Researcher: How does an antibody grip a helical surface where charged and polar side chains are interspersed with greasy ones? That is the problem posed by this bacterial four helix bundle protein.

The target sequence is: MKITRFEDIEAWQEARKLVNMIYDAINGSEKFQRDYRLVNQIQGAAVSSMSNIAEGFSRRSNNEFIQFLFISKSSVAEVQSQLYVALDQNYISKETFEQIFNQAETVSKLDSGFIKYLQSQPNKLNKLNKHKSPNKLNKPKQLKQPK

The starting antibody Fv is: VH: DVQLQESGPSLVKPSQTLSLTCSVTGDSFIFASWSWIRKFPGNRLEYMGYVSVTGRARYNPSLKSRISITRDTSKNQYYLDLNSVTTEDTATYYCANATREYWGQGTLVTVSA VL: DIVLTQSPATLSVTPGNSVSLSCRASQSVASFLHWYQQKSHESPRLLIKFKSTLASGIPSRFSGSGSGTDFTLSINSVETEDFGMYFCQQDLIFNRTFGGGTKLEIK

Predicted complex (target, then binder):
Amino acid sequence: MKITRFEDIEAWQEARKLVNMIYDAINGSEKFQRDYRLVNQIQGAAVSSMSNIAEGFSRRSNNEFIQFLFISKSSVAEVQSQLYVALDQNYISKETFEQIFNQAETVSKLDSGFIKYLQSQPNKLNKLNKHKSPNKLNKPKQLKQPK
Amino acid sequence: DVQLQESGPSLVKPSQTLSLTCSVTGDSFIFASWSWIRKFPGNRLEYMGYVSVTGRARYNPSLKSRISITRDTSKNQYYLDLNSVTTEDTATYYCANATREYWGQGTLVTVSA
Amino acid sequence: DIVLTQSPATLSVTPGNSVSLSCRASQSVASFLHWYQQKSHESPRLLIKFKSTLASGIPSRFSGSGSGTDFTLSINSVETEDFGMYFCQQDLIFNRTFGGGTKLEIK
Repeated sequence: MKITRFEDIEAWQEARKLVNMIYDAINGSEKFQRDYRLVNQIQGAAVSSMSNIAEGFSRRSNNEFIQFLFISKSSVAEVQSQLYVALDQNYISKETFEQIFNQAETVSKLDSGFIKYLQSQPNKLNKLNKHKSPNKLNKPKQLKQPK
Repeated sequence: DVQLQESGPSLVKPSQTLSLTCSVTGDSFIFASWSWIRKFPGNRLEYMGYVSVTGRARYNPSLKSRISITRDTSKNQYYLDLNSVTTEDTATYYCANATREYWGQGTLVTVSA
Repeated sequence: DIVLTQSPATLSVTPGNSVSLSCRASQSVASFLHWYQQKSHESPRLLIKFKSTLASGIPSRFSGSGSGTDFTLSINSVETEDFGMYFCQQDLIFNRTFGGGTKLEIK
């Protein structure tokens, strides 16, 4: 089965884990929960790391997809920066910090690998795209994953 | 459909490198990851690690110094190398896709002198 | 590593009866808990993914429930083909880990 859904993308799957780790860390600490501003910011950044991969996949051009993957990567960096605040305020243990930080690093590296892959593809697609409507681009090579 | 088949030696001497190949037929997956899992005598399963289509691998920390998982996208093949084996590495070795919906049949590897 | 403790280690049941198998995680794995069946001389077979979603081709007599640290696999009206090993597995926290298994056997 080709990858025909964003749920089949490894980067998205790992970002989903990051989101769940962030929510679990917040739910496990009353001190963390009471820091409403940090909670909103870190949950938002974690969800954005996930949702931008899905949105980029739905775009027709590799260049647009790459832009969304960079936004996902930036959102991951935001999560990593905010984890230091949670650590310094003792909302999370050093062990929890390392688990979530490493998961965020995994997402960042998968985003980068995906960007490199898509960058290696535009030369083959550009000639076809030049002669089609502005709203129709050749899709990335199909990716396969069992449903 | 996707089919997975493990191949490699069934007998390896202690201190040598165990090398296995997983061949995937059916669909190809550019952004899929592929896992190696082993089952010891006594029915204990151990996740060994995975490699993604981008070449990124993650390993079980207990194996980190001895394990390498790699891929060849042109052949749709995935490789396990386990260095410095001992008799405790005797197990049935499986490859599986990222979601573990597809497993190979498994190959028994015995490590003995 | 996340330790998954399955209980009981062995469960004897008469076909037609219903059973529940337990899996407890040493810390929250959210919904990232999966169940596998392995019969003699076969590869593991995915039964339940993400705690409660049936895998493709799995009979509806299988179901999963729980969340966080406590998970249950239920088999309604056990059939003779259901005997074998059952494993839970988490993949929220790397390394991905398996439970020790529950053997389901005929009484």

Modeller: It has to cover the greasy parts without stranding the charges. All structures and binding outcomes here are computed, not measured. Numbering runs sequentially along each chain. Antibody residues are marked heavy or light, and unmarked residues belong to the target. Each round is compared with the reference, the best design so far.

Researcher: Light L92 rests against K17 and M21, while light R96 forms a salt bridge with E14 but lies near K17. With light L92K+R96G, would the antibody hold on more firmly?

Modeller: No, far less firmly, by prediction, and no reliable binding pose emerges. A lysine beside K17 may be repelled, and glycine cannot bridge to E14, but the two effects are inseparable. The starting design remains the reference.

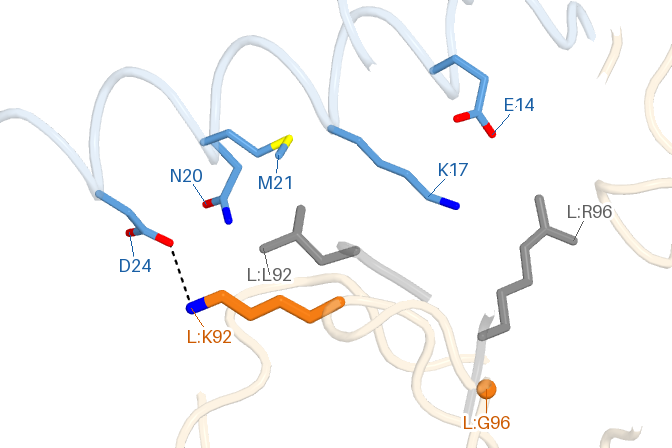
Light L92K+R96G near target E14, K17 and M21, with old side chains gray, new ones orange and target residues blue. Each close-up shows one of several predicted models, with close polar atoms joined by dashes; only those that persist from model to model count as bonds in the text.

Researcher: Heavy D27 and heavy F29 both touch M1, the aspartate hydrogen bonding to its backbone. Does heavy D27G+F29W favour binding or disfavour it?

Modeller: Neither, the predictions suggest, so the reference stands. The antibody shifts and both positions lose steady contact, implying that this hold on the target's terminus matters little.

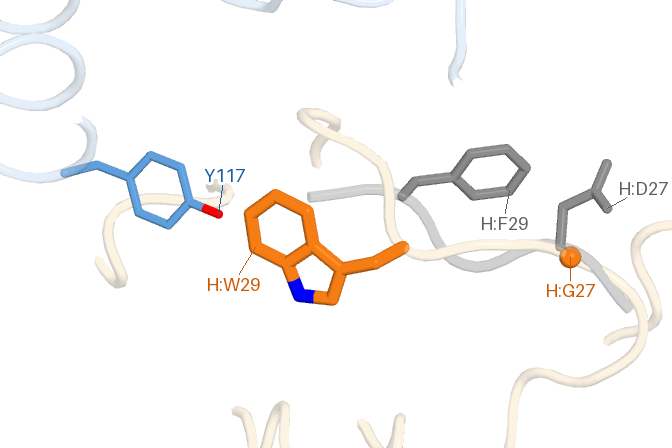
Heavy D27G+F29W near target Y117, with the old binder laid onto the new pose.

Researcher: Heavy T99 has no lasting contact, and light R96 has its E14 bridge. If I introduce heavy T99R and light R96Q, does binding go down?

Modeller: No, it is predicted to go up, and this becomes the reference. Heavy R99 hydrogen bonds to the E7 backbone, while light Q96 makes no steady contact. In the adjusted pose, heavy S33 bonds to E10 and light D91 forms a salt bridge with K17. Removing a positive charge near K17 may help offset the lost bridge.

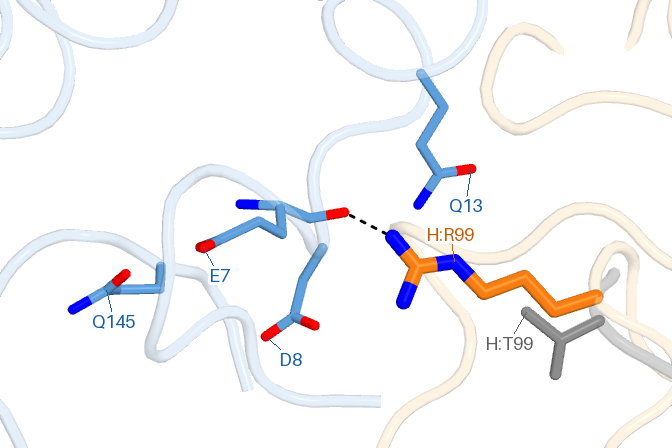
Heavy T99R near target E7, D8 and Q13.

Researcher: Heavy I30 grazes M1, heavy S52 grazes E10 and L110, and heavy R58 grazes Q103 and T106. Light A55 has no regular partner. What happens with heavy I30A+S52G+R58L and light A55E?

Modeller: Predicted binding falls sharply, so none is kept. All four new residues lack steady contacts. The pose moves, heavy R99 trades E7 for Q13, and light Q27 loses its hydrogen bond to Q99. The old residues may have helped position the loops.

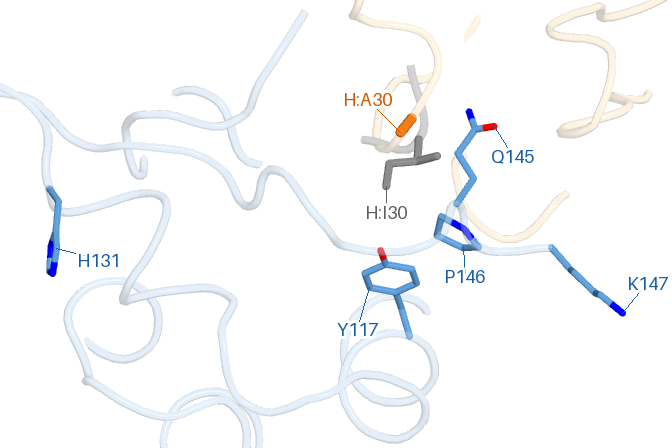
Heavy I30A near target Y117 and H131.

Researcher: Heavy F31 lies against I3, F114 and Y117, and light S28 bonds to D24. Light F32 covers R16, K17 and N20, and light D91 holds K17. Does heavy F31M with light S28N+F32D+D91Y leave binding intact?

Modeller: No, it severely impairs modelled binding, leaving no trustworthy pose, and is dropped. Giving up two aromatic surfaces and the acid beside K17 at once is a plausible cause.

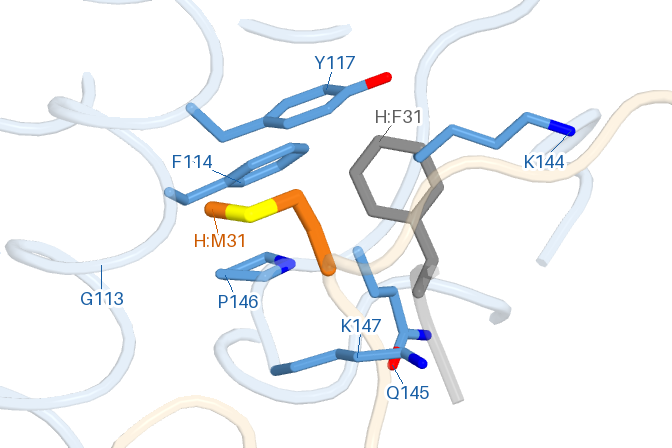
Heavy F31M near target G113, F114 and Y117.

Researcher: Heavy S52 brushes E10 and L110, light S28 bonds to D24, and light I93 sits against M21 and Q99. Would heavy S52T with light S28H+I93F give a firmer hold?

Modeller: No, a much weaker one is expected, with no dependable pose, so the reference stays. All three side chains grow, which may crowd the interface.

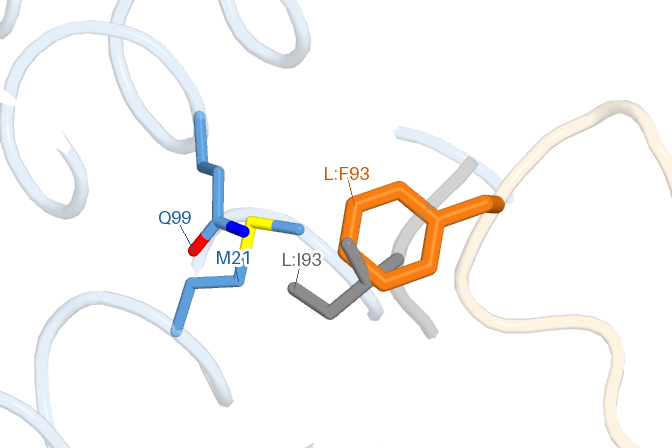
Light I93F near target M21 and Q99.

Researcher: Heavy R56 lies against the like-charged K109, light A30 touches N20, and light Q96 has no steady partner. Does heavy R56F with light A30I+Q96Y favour binding or disfavour it?

Modeller: It strongly favours predicted binding, giving a new reference. Heavy F56 spreads over T106, K109 and L110, light I30 reaches N20 and D24, and light Y96 hydrogen bonds to K17. The pose shifts, bringing heavy T54 against Y117 but breaking the light S28 bond to D24 and the light D91 salt bridge. Replacing repulsion with a ring that can lie along lysine's carbon chain probably helps, though all three swaps may contribute.

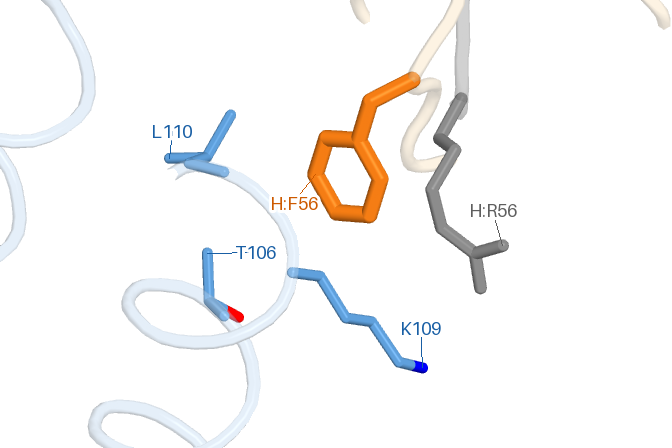
Heavy R56F near target T106, K109 and L110.

Researcher: Light I30 now touches N20 and D24, and light I93 still meets M21 and Q99. If I introduce light I30E+I93L, does binding go down?

Modeller: Yes, it drops steeply in the prediction, no convincing pose remains, and the pair is discarded. Glutamate beside D24 would put two negative charges together, although the leucine's different branching could also matter.

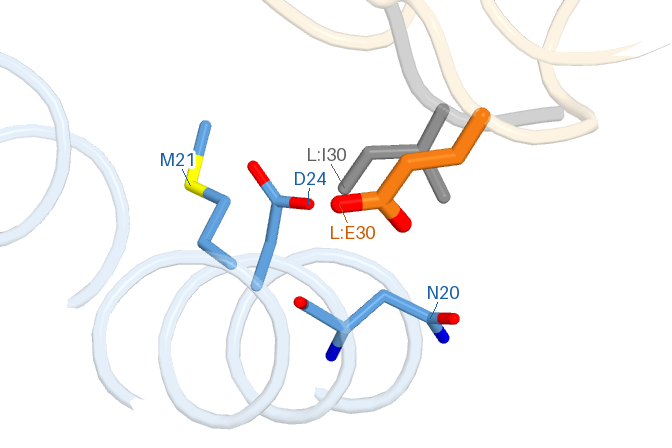
Light I30E near target N20, M21 and D24.

Researcher: Heavy F29 skims M1, heavy F56 covers T106, K109 and L110, heavy R99 now pairs with D8, and light F32 lies on K17 and N20. What happens with heavy F29V+F56L+R99L and light F32Y?

Modeller: Computed binding decreases, so the reference holds. Light Y32 adds a hydrogen bond to N20, but heavy L56 only grazes K109, and heavy V29 and heavy L99 lose contact. Packing against F114 and Y117 also thins as the pose moves. These losses seem to outweigh the gains.

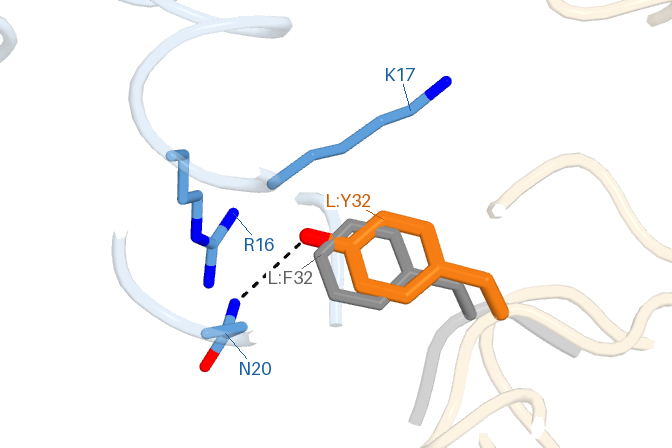
Light F32Y near target R16, K17 and N20.

Researcher: Heavy F56 and light F32 have those same contacts, and the light D91 backbone bonds to K17. Does heavy F56D with light F32P+D91S leave binding intact?

Modeller: No, predicted binding is badly impaired, without a credible pose, and nothing carries forward. Two rings disappear, and proline may distort its loop. Any attraction between aspartate and K109 apparently cannot compensate.

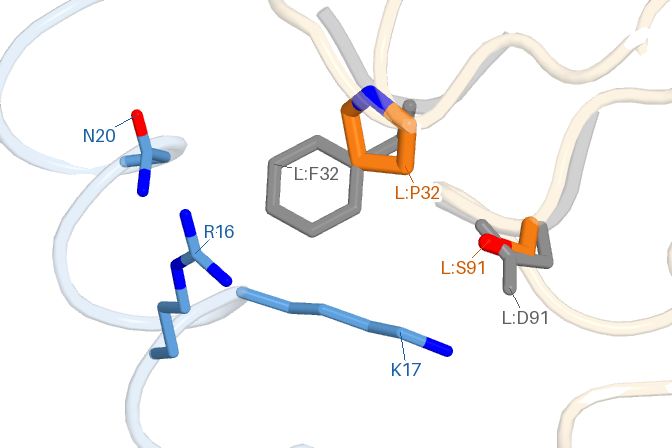
Light F32P+D91S near target R16, K17 and N20, with the variant laid onto the earlier design's pose.

Researcher: Heavy I30 now leans on Y117, and heavy R99 has its D8 salt bridge. Would heavy I30L+R99S hold the target more firmly?

Modeller: No, about as firmly as before in the model, so the reference is unchanged. Heavy L30 still meets Y117, and heavy S99 loses the bridge. With the pose shifted, heavy Y50 bonds to E10, perhaps compensating. The D8 bridge appears dispensable.

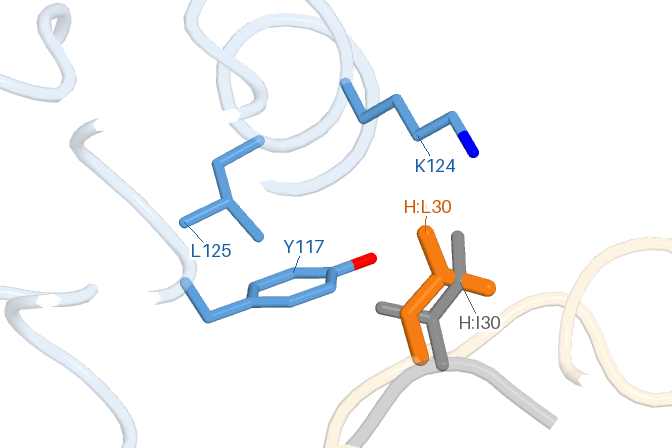
Heavy I30L near target Y117, K124 and L125.

Researcher: Heavy S28 brushes M1 and K2, heavy S33 bonds to E10, heavy T54 touches G113 and Y117, and light F32 covers K17 and N20. Does heavy S28D+S33I+T54G with light F32Y favour binding or disfavour it?

Modeller: It favours modelled binding and becomes the reference. Heavy D28 stays peripheral, heavy I33 rests against E10, and heavy G54 only skims G113, perhaps making room for heavy V53, which now meets Y117. Light I30 gains M21. Light Y32 keeps the ring contacts and bonds to N20, though it also appeared in a losing combination and cannot take sole credit.

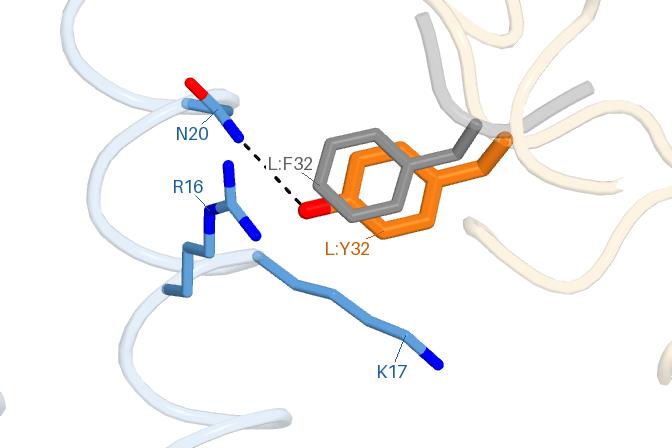
Light F32Y near target R16, K17 and N20.

Researcher: Heavy F31 now touches L128, light S28 grazes D24, and light L92 rests on M21. If I introduce heavy F31I and light S28I+L92A, does binding go down?

Modeller: Yes, it is expected to drop, so we keep the reference. Heavy I31 reaches I3, F114 and Y117, and light I28 still grazes D24. But light A92 only brushes K17 and M21, and the shifted pose breaks the light Y96 bond to K17. Weakening that patch may cost more than the heavy chain gains.

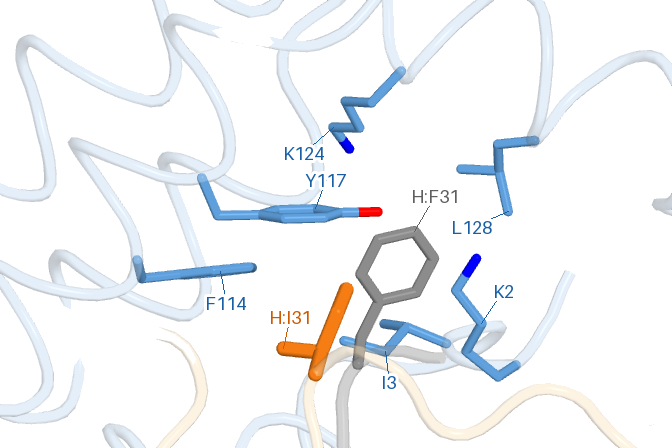
Heavy F31I near target I3, F114, Y117 and L128.

Researcher: Light I30 spans N20, M21 and D24, light Y32 covers K17 and bonds to N20, and light Y96 bonds to K17. What happens with light I30L+Y32H+Y96G?

Modeller: Predicted binding decreases greatly, and these are dropped. Light L30 misses M21, light H32 retains the N20 bond but covers only K17, and light G96 loses contact. The N20 bond apparently cannot make up for the missing packing and the K17 bond.

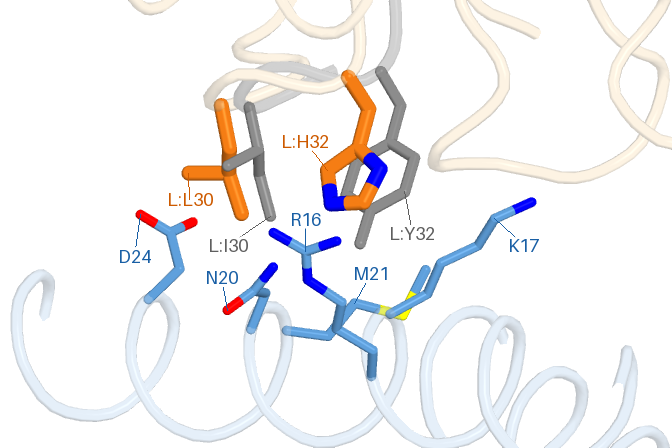
Light I30L+Y32H near target K17, N20, M21 and D24.

Researcher: Heavy D28 skims M1 and K2, light Q27 bonds to Q99, and light Y32 sits on K17 and N20. Does heavy D28W with light Q27Y+Y32W leave binding intact?

Modeller: Yes, essentially untouched in the prediction, so the reference stays. Heavy W28 grazes K2, light Y27 bonds to T96 and Q99, and light W32 adds R16 but loses the N20 bond. The pose shifts and gains further contacts, which leaves the tie hard to explain.

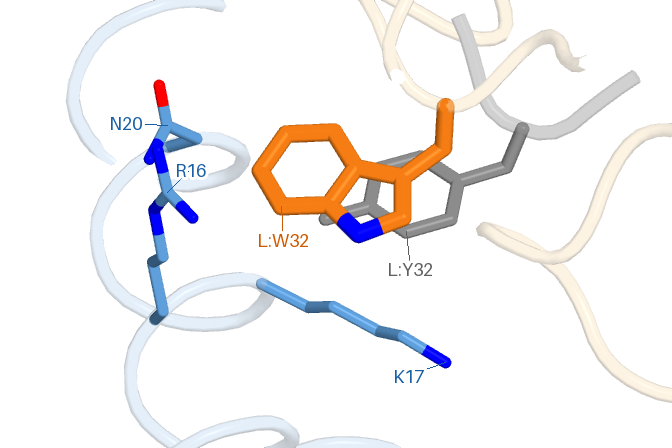
Light Y32W near target R16, K17 and N20.

Researcher: Which design comes out best overall?

Modeller: The one carrying heavy S28D+S33I+T54G+R56F+T99R and light A30I+F32Y+R96Y. It is predicted to bind far better than the start, with a confidently modelled interface.

Its sequence is: VH: DVQLQESGPSLVKPSQTLSLTCSVTGDDFIFAIWSWIRKFPGNRLEYMGYVSVGGFARYNPSLKSRISITRDTSKNQYYLDLNSVTTEDTATYYCANARREYWGQGTLVTVSA VL: DIVLTQSPATLSVTPGNSVSLSCRASQSVISYLHWYQQKSHESPRLLIKFKSTLASGIPSRFSGSGSGTDFTLSINSVETEDFGMYFCQQDLIFNYTFGGGTKLEIK

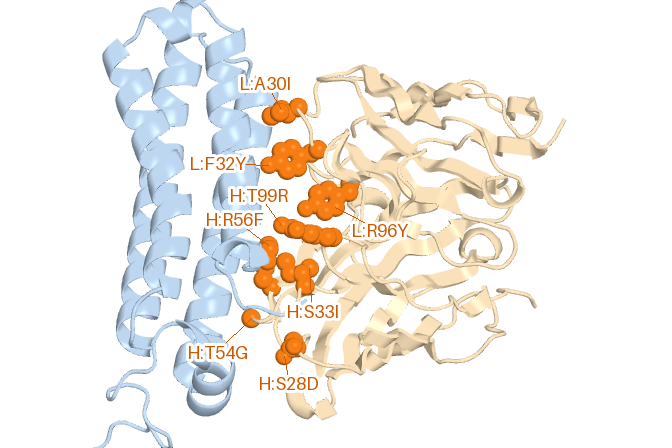
The final complex, with the target pale blue, the binder pale orange and side chains that differ from the start as orange spheres.

Researcher: What does this target want from a binder?

Modeller: With swaps always grouped, individual roles are inferred. The predictions favour surrounding K17, N20 and M21 with a large aromatic at light 32, tyrosine at light 96, the light D91 backbone, and branched hydrophobic side chains at light 30 and light 92. Light Q27 and light I93 hold Q99. They also favour phenylalanine at heavy 56 over K109 and L110, with nonpolar contacts from heavy I33 to E10 and heavy V53 to Y117. The M1 contacts and D8 bridge look optional. The predictions argue against positive charges beside K17 or K109, an acid beside D24, and shrinking the side chains that cover these patches.